The surface this minibinder covered was a patch of strands and loops with a short stretch of helix, mixing hydrophobic side chains with polar and charged ones. It belongs to a CBS domain-containing protein from Actinomycetes.

Target sequence, possibly just one domain of the protein: MSVYGLDLGHATTVEAEHWLADLPSVPGLVACTHLVHHGRRRVVITLAAPAGLDTVGLPYRADQPTGEDGATRTAADDHAAGRAGRAVIYPGVERLVGVLSVADLLAASAIGRVKLIGGVDPTVAPDTLIDTRDFVRPQWMDGELTLVATPAPAGRIAPFEVPNPTPCCGGSH

Starting binder, 63 residues: SIEEIIEYLKEDEDVKIYLDNLDELIERGYLNPVLDEKAKKLGVSKKDYVKALEKYKERVRGQ

Folding the sequences together gives this model.
């Protein structure tokens, strides 16, 4: 499966996710963000789909821009090898809302495992409940999409990456 | 000190995950009890812990 790297000069993951939200639906698409630290800090996107990308109007053409320092090739290689990439679009992401068991999250999506950090016991039972907070961004790790989770109240776990922190000084939601 | 924190980071088996997610942590805030607990155990602020992570990331990955 070929992985396409794209550097549109996004300064933040929010900008990259905004761009990804406008993509047409592509069966089996896995779209990742990658942080690039060499030179100007920016976010690179990688895209992969089983049927390829050339039929759906994505910016996947021979004349697509490449990164100034090979960053898009590196990101594409990392995605292809399952070494790196923070997945924003992946099969089943739309079903990962509310509170789910680990077993249900794994069965409903392309996520291959849940990795618990920061707890006394790193064991994750299939019936452990995950409070998704409707914001689930797994990453490629050791050849599979992995959701990194941390302990949460009431014996639950939650994704390590949070959507929006609550400001301590009077912000509102 | 930042250098003292980095010495503890070298021994933390989860540090690679922190480094891989560092910009998202900064961009979206630090609502994460793991980093709070790690900083508390070292007796340092979360801000200093994150600064040490940034410096360590540059050191081991060339930024």
């Amino acid at each position: 499966m070929s992985v396409y790297g794209l550097d549109l000069g996004h300064a933040t993951t929010v900008e990259a996710e905004h761009w990804l939200a406008d993509l047409p639906s592509v069966p089996g698409l896995v779209a990742c963000t990658h942080l690039v630290h060499h030179g100007r800090r920016r976010v690179v996107i990688t895209l992969a789909a089983p049927a390829g990308l050339d039929t759906v109007g994505l910016p996947y053409r021979a004349d697509q821009p490449t990164g100034e320092d090979g960053a898009t090739r590196t990101a594409a290689d990392d995605h292809a090898a399952g070494r790196a990439g923070r997945a924003v679009i992946y099969p089943g992401v739309e079903r990962l809302v509310g509170v789910l068991s680990v077993a249900d999250l794994l069965a409903a999506s392309a996520i291959g495992r849940v990795k618990l950090i920061g707890g006394v016991d790193p064991t994750v039972a299939p019936d452990t409940l995950i409070d998704t907070r409707d914001f689930v961004r797994p990453q490629w790790m050791d050849g599979e999409l992995t959701l990194v989770a941390t302990p949460a109240p009431a014996g639950r776990i939650a994704p390590f990456e949070v959507p929006n922190p609550t400001p301590c000084c009077g912000g509102s939601h | 000190s930042i250098e003292e924190i980095i010495e503890y980071l070298k021994e933390d088996e989860d540090v690679k995950i922190y480094l891989d997610n560092l910009d998202e942590l900064i961009e979206r805030g630090y609502l994460n009890p793991v980093l709070d607990e790690k900083a508390k155990k070292l007796g340092v602020s979360k801000k200093d812990y994150v600064k040490a992570l940034e410096k360590y990331k540059e050191r081991v990955r060339g930024q």

All structures and binding changes here were computed rather than measured, and each outcome reflects how a prediction rated that variant's interface. Every step was compared with the baseline, meaning the best design up to that point.

Step 1 was L25V+L31D, in the binder's second helix and the following loop. The starting design had no reliable placement on the target, so none of its residues had assignable contacts. With these swaps built in, the target was predicted to find the binder a looser partner. The variant could not be placed either, leaving the cause unclear.

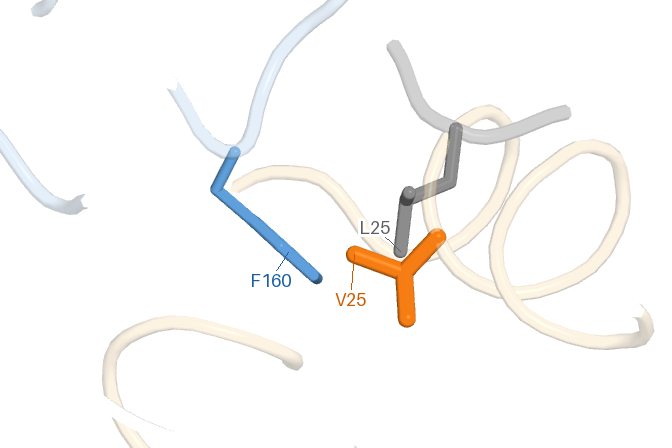
L25V near target Phe160, with the old side chain gray, the new one orange and the target's residues blue. Here and below, any dashes link polar atoms that lie close in one sampled model; the discussion ignores those that don't recur across predictions.

Step 2, E24I+E37R, replaced glutamates in the binder's second and third helices. I'd call the pair about neutral for predicted binding, and it was not kept. Binder Ile24 rested against target Thr13 and Leu35, while binder Arg37 found no consistent partner.

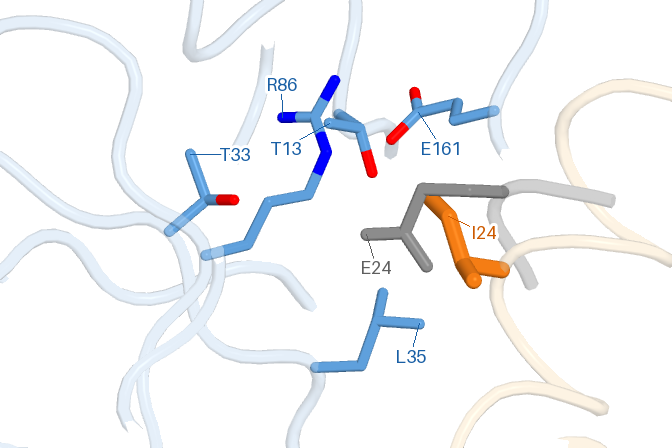
E24I with target Thr13, Thr33, Leu35, Arg86 and Glu161.

Step 3, G62N, gave a side chain to a loop glycine near the binder's C terminus. With it applied, predicted binding was reduced. No dependable complex emerged to explain why.

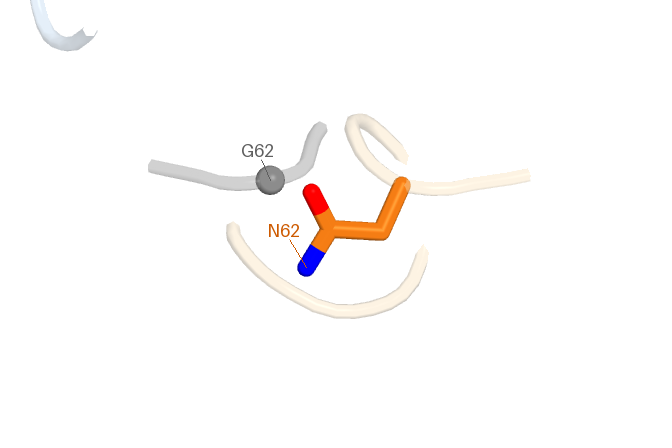
G62N, with no target residue near enough to draw.

Step 4, R61K, traded one positive residue for another in the binder's fourth helix. Provided this lysine was present, the binder's hold was expected to loosen. Its position on the target remained uncertain.

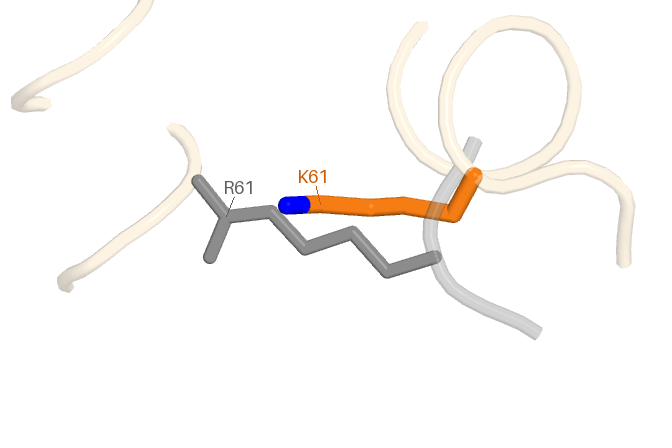
R61K, with no target residue within drawing range.

Step 5, I17V+E24K, trimmed a hydrophobic side chain and reversed a charge in the binder's second helix. With both engineered in, the target was predicted to find it a looser partner. There were no trustworthy contacts, and neither swap could be singled out.

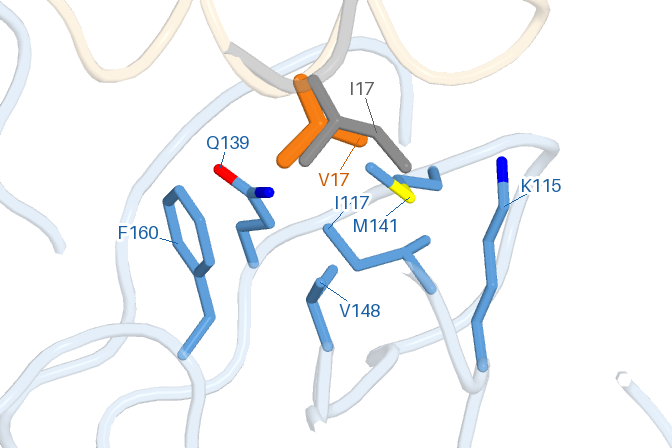
I17V among target Lys115, Ile117, Met141 and Val148.

Step 6, I17P, changed the same binder isoleucine alone. I'd call it a loser for predicted binding. Proline lacks the backbone NH that a helix uses for hydrogen bonding and may have disturbed the fold, though no reliable complex supported that inference.

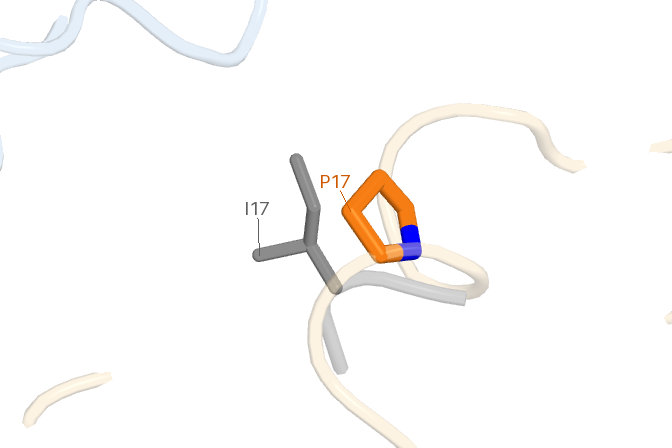
I17P, with the old binder overlaid on the new pose and no target residue close enough to show.

Step 7, G29Y+N32M, put larger, more hydrophobic residues into the loop after the binder's second helix. With these applied, modelled binding was reduced. The docking stayed unresolved, and the starting sequence remained the baseline.

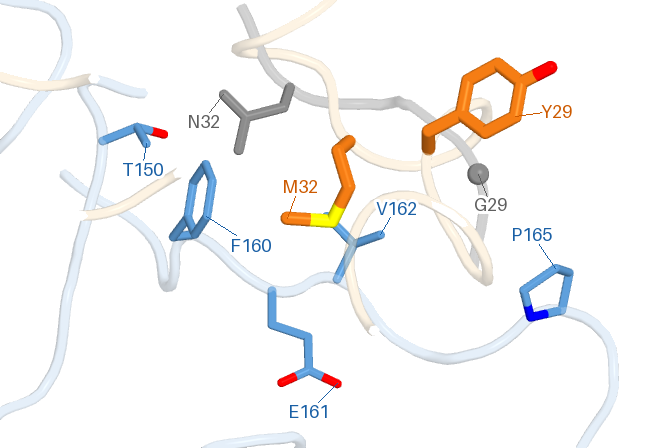
G29Y+N32M near target Thr150, Phe160, Glu161 and Val162.

Step 8, E24H+L31N, removed an acid from the binder's second helix and made a loop position polar. Provided both were present, the hold was predicted to tighten, and this became the baseline. The binder now had a defined placement, with its His24 against target Leu35 and Arg86 and its Asn31 grazing target Val162. Losing a negative charge near target Glu161 may have helped, but the two swaps were not separated.

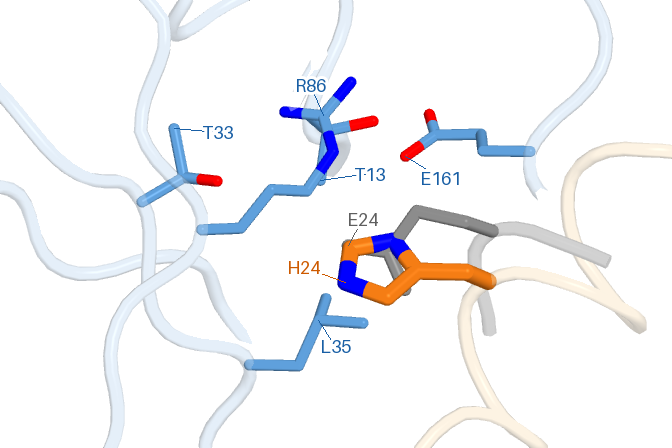
E24H with target Thr13, Leu35, Arg86 and Glu161.

Step 9, H24I, replaced the histidine lying against target Leu35 and Arg86. With isoleucine there, the target was predicted to find the binder a tighter partner, so the swap was carried forward. Binder Ile24 nestled against target Arg86 and Glu161. Charged side chains have nonpolar stems, and a compact hydrophobic residue probably suited those without repelling either tip.

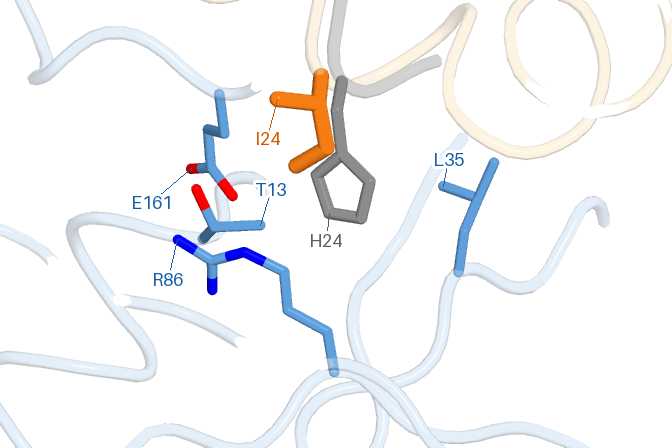
H24I beside target Thr13, Leu35, Arg86 and Glu161.

Step 10 was D23R+N31D. Binder Asp23 had touched target Leu35, hydrogen-bonded to target His37 and formed a salt bridge with target Arg41, while binder Asn31 only brushed target Val162. I'd call the pair a heavy loser for predicted binding. The defined placement vanished, plausibly because an arginine now faced target Arg41, although N31D may have contributed.

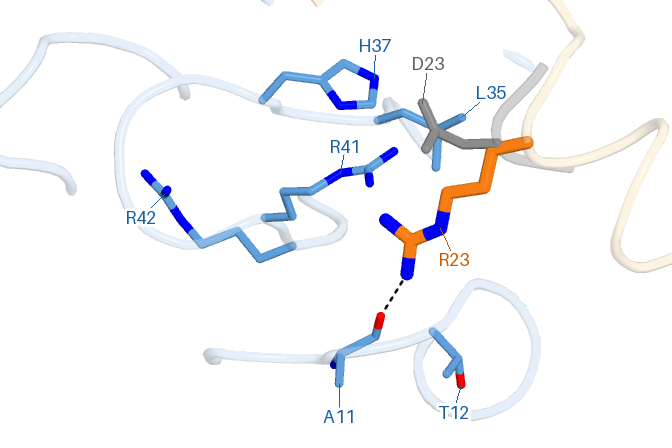
D23R near target Leu35, His37, Arg41 and Arg42.

Step 11 was E27N+R28D, in the binder's second helix. Its Glu27 had lain against target Thr12 and hydrogen-bonded to the side chain and backbone of target Thr13. Its Arg28 had paired with the target's Glu161 and hydrogen-bonded to the target's Asn164 and Val162 backbone. With both swaps applied, computed binding was sharply reduced. The binder no longer settled in place, and I suspect shorter side chains and an acid facing target Glu161 undid that network.

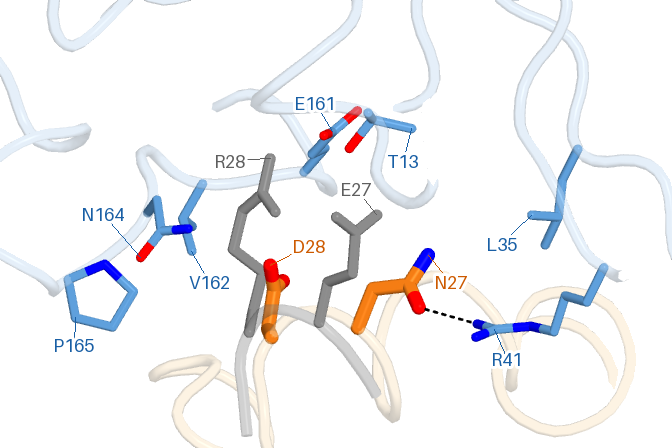
E27N+R28D with target Thr13, Glu161, Val162 and Asn164.

Step 12, E27D+R28K, kept the charges of those same binder residues, the partners of target Thr13 and Glu161. Provided this pair was present, the hold was expected to loosen. Binder Asp27 still bonded to target Thr13 but lost target Thr12. Binder Lys28 kept the salt bridge and hydrogen bonds, but leaned on target Glu161 in place of Val162 and Asn164. Reach and shape apparently mattered as well as charge.

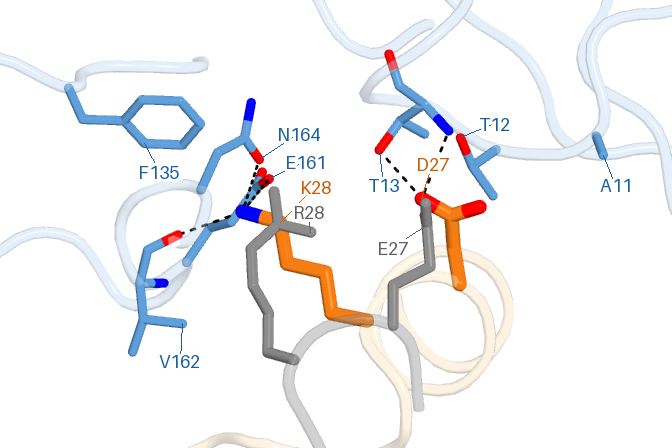
E27D+R28K with target Thr12, Thr13, Glu161, Val162 and Asn164.

Step 13, E37R, changed a glutamate in the binder's third helix that had no lasting target contact. With it engineered in, the target was predicted to find the binder a far looser partner. The complex became uncertain, which direct contacts did not explain. In hindsight, this swap may have cancelled a benefit from binder Ile24 in step 2.

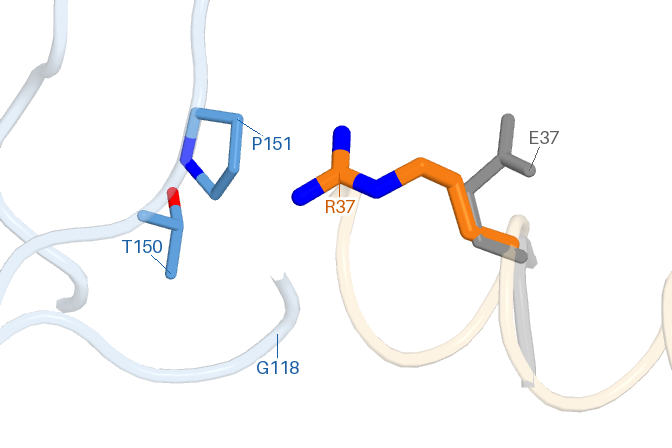
E37R near target Gly118, Thr150 and Pro151.

Step 14 was D14N+D23I, both in the second helix. Binder Asp14 had touched the target's Ile117 and hydrogen-bonded to its Gly118 backbone, while binder Asp23 engaged target Leu35, His37 and Arg41. I'd call this a big loser for modelled binding. No reliable placement survived. Isoleucine cannot reproduce aspartate's polar bonds, a plausible cause, but neither swap was tried alone.

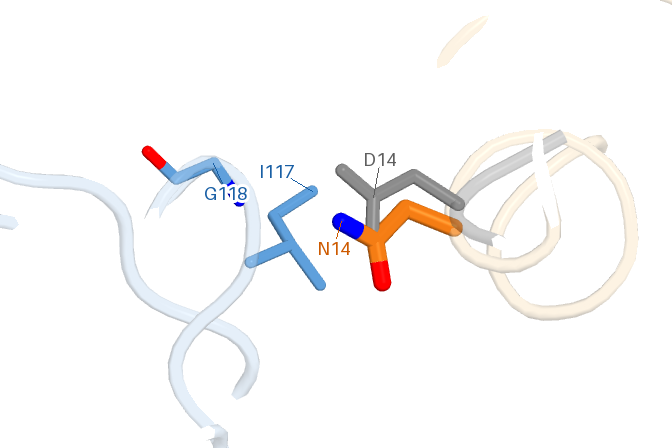
D14N beside target Ile117 and Gly118.

Step 15, I24R, replaced the binder isoleucine resting on target Arg86 and Glu161. With it applied, predicted binding was greatly reduced. The binder could no longer be positioned with confidence. Although target Glu161 offered an opposite charge, a long positive side chain probably fitted poorly beside target Arg86.

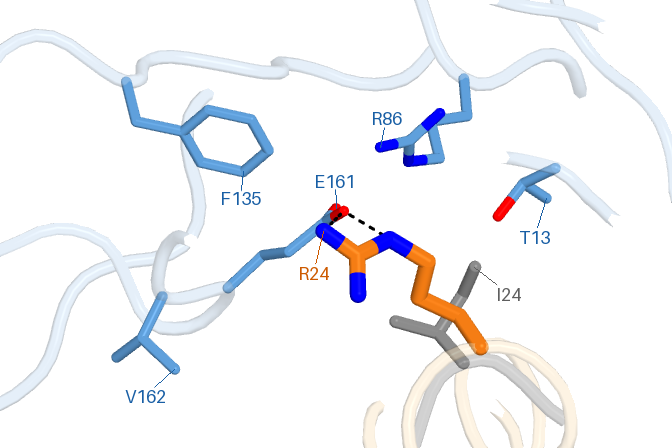
I24R among target Arg86, Phe135, Glu161 and Val162.

Step 16 was L25V+E27K. Binder Leu25 had leaned on target Phe160, and binder Glu27 on target Thr12 and Thr13. Provided both swaps were present, the hold was expected to loosen severely. The docking became indefinite. Lysine cannot accept hydrogen bonds as glutamate does, and valine is shorter and less helix-friendly than leucine, so either could have been responsible.

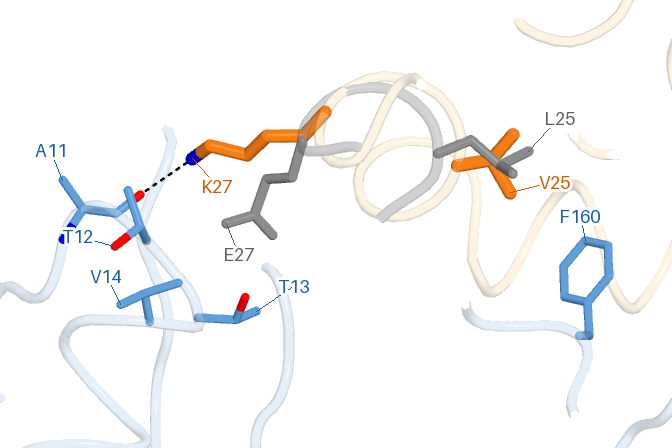
L25V+E27K with target Thr12, Thr13, Val14 and Phe160.

Step 17 was I17T+K57E. Binder Ile17 had sat against target Ile117 and Val148, while binder Lys57, in the fourth helix, just reached target His37. With these built in, the target was predicted to find the binder an essentially unchanged partner, and the baseline stayed. Binder Thr17 retained only target Ile117, and binder Glu57 still skimmed target His37, suggesting some tolerance at both positions.

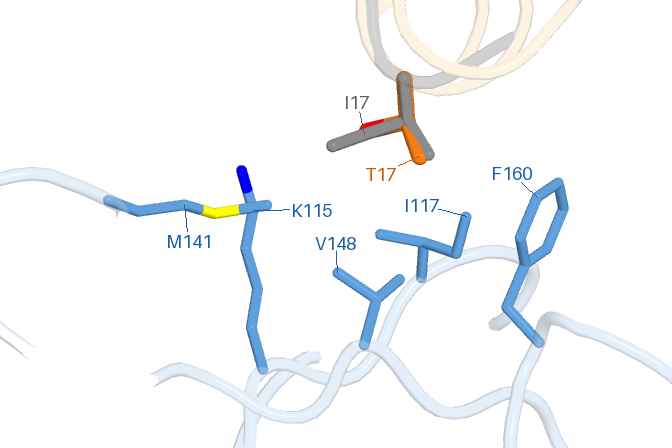
I17T among target Lys115, Ile117, Met141 and Val148.

Step 18, N21K, changed an asparagine in the binder's second helix that hydrogen-bonded to target Gln139 and lay against target Phe160. I'd call it a major loser for predicted binding. Yet the lysine kept both contacts and added a salt bridge to target Glu161. Elsewhere, binder Tyr18 gained target Ile117, and binder Arg28 shifted its packing from target Val162 to Phe135. That rearrangement might have been costly, but the contacts did not explain so large a drop.

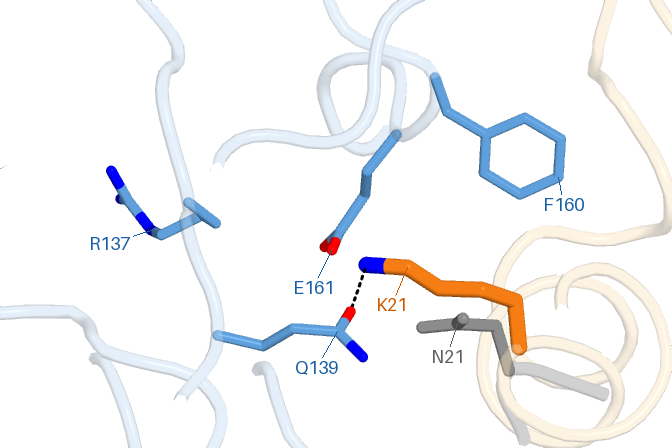
N21K with target Arg137, Gln139, Phe160 and Glu161.

Step 19 was Y18L+N31K. Binder Tyr18, in the second helix, had rested on target Phe160, and binder Asn31 had grazed target Val162. With the pair applied, predicted binding was enhanced, making this the baseline. Both new residues kept those contacts, and binder Asn32 now also pressed against target Phe160. The smaller leucine may have let the binder settle around that ring, though its effect was not isolated from the lysine's.

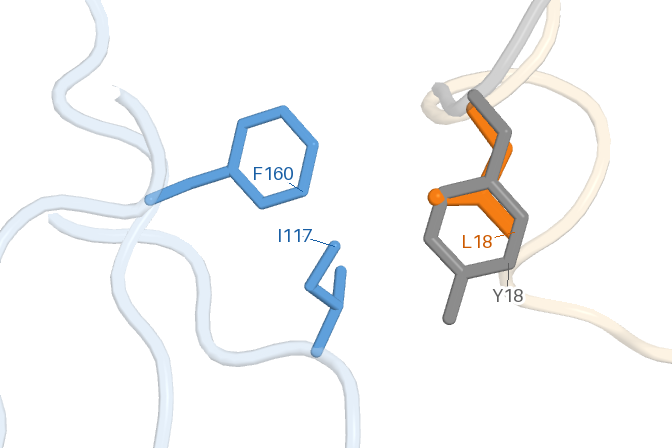
Y18L beside target Ile117 and Phe160.

That variant was the best of the series. It differed from the start by Y18L+E24I+L31K and ranked far above it in predicted binding, with a confidently modelled interface.

Final binder: SIEEIIEYLKEDEDVKILLDNLDILIERGYKNPVLDEKAKKLGVSKKDYVKALEKYKERVRGQ

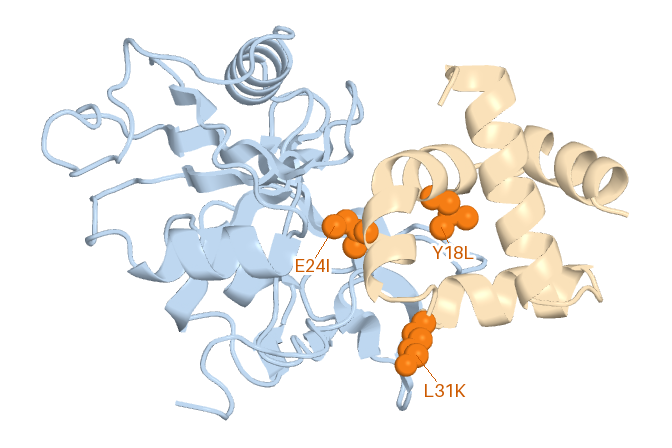
The whole final complex, with the target pale blue, the binder pale orange and the side chains changed by Y18L+E24I+L31K as orange spheres.

Overall, the predictions favored an interface carried by the binder's second helix. Target Phe160 was surrounded by binder Leu18, Asn21 and Leu25, joined by Asn32 from the loop and Val34 from the third helix. Binder Asn21 also bonded to target Gln139, and binder Asn32 to the target's Phe160 backbone. Binder Ile17 covered target Lys115, Ile117 and Val148. At binder position 24, hydrophobic isoleucine did best against target Arg86 and Glu161.

Around that packing, the predictions favored keeping polar residues of matching charge and length: binder Asp14 for the target's Gly118 backbone, binder Asp23 for target His37, binder Glu27 for target Thr13, and binder Arg28 for target Glu161 and Asn164. Those preferences came from paired swaps, so they are less certain individually. The clearest things to avoid were lysine at binder position 21 and arginine at 24 or 37, followed by proline at 17 and the R61K and G62N swaps. An extra salt bridge was no guarantee of better predicted binding, and a residue without steady target contacts was not necessarily free to change.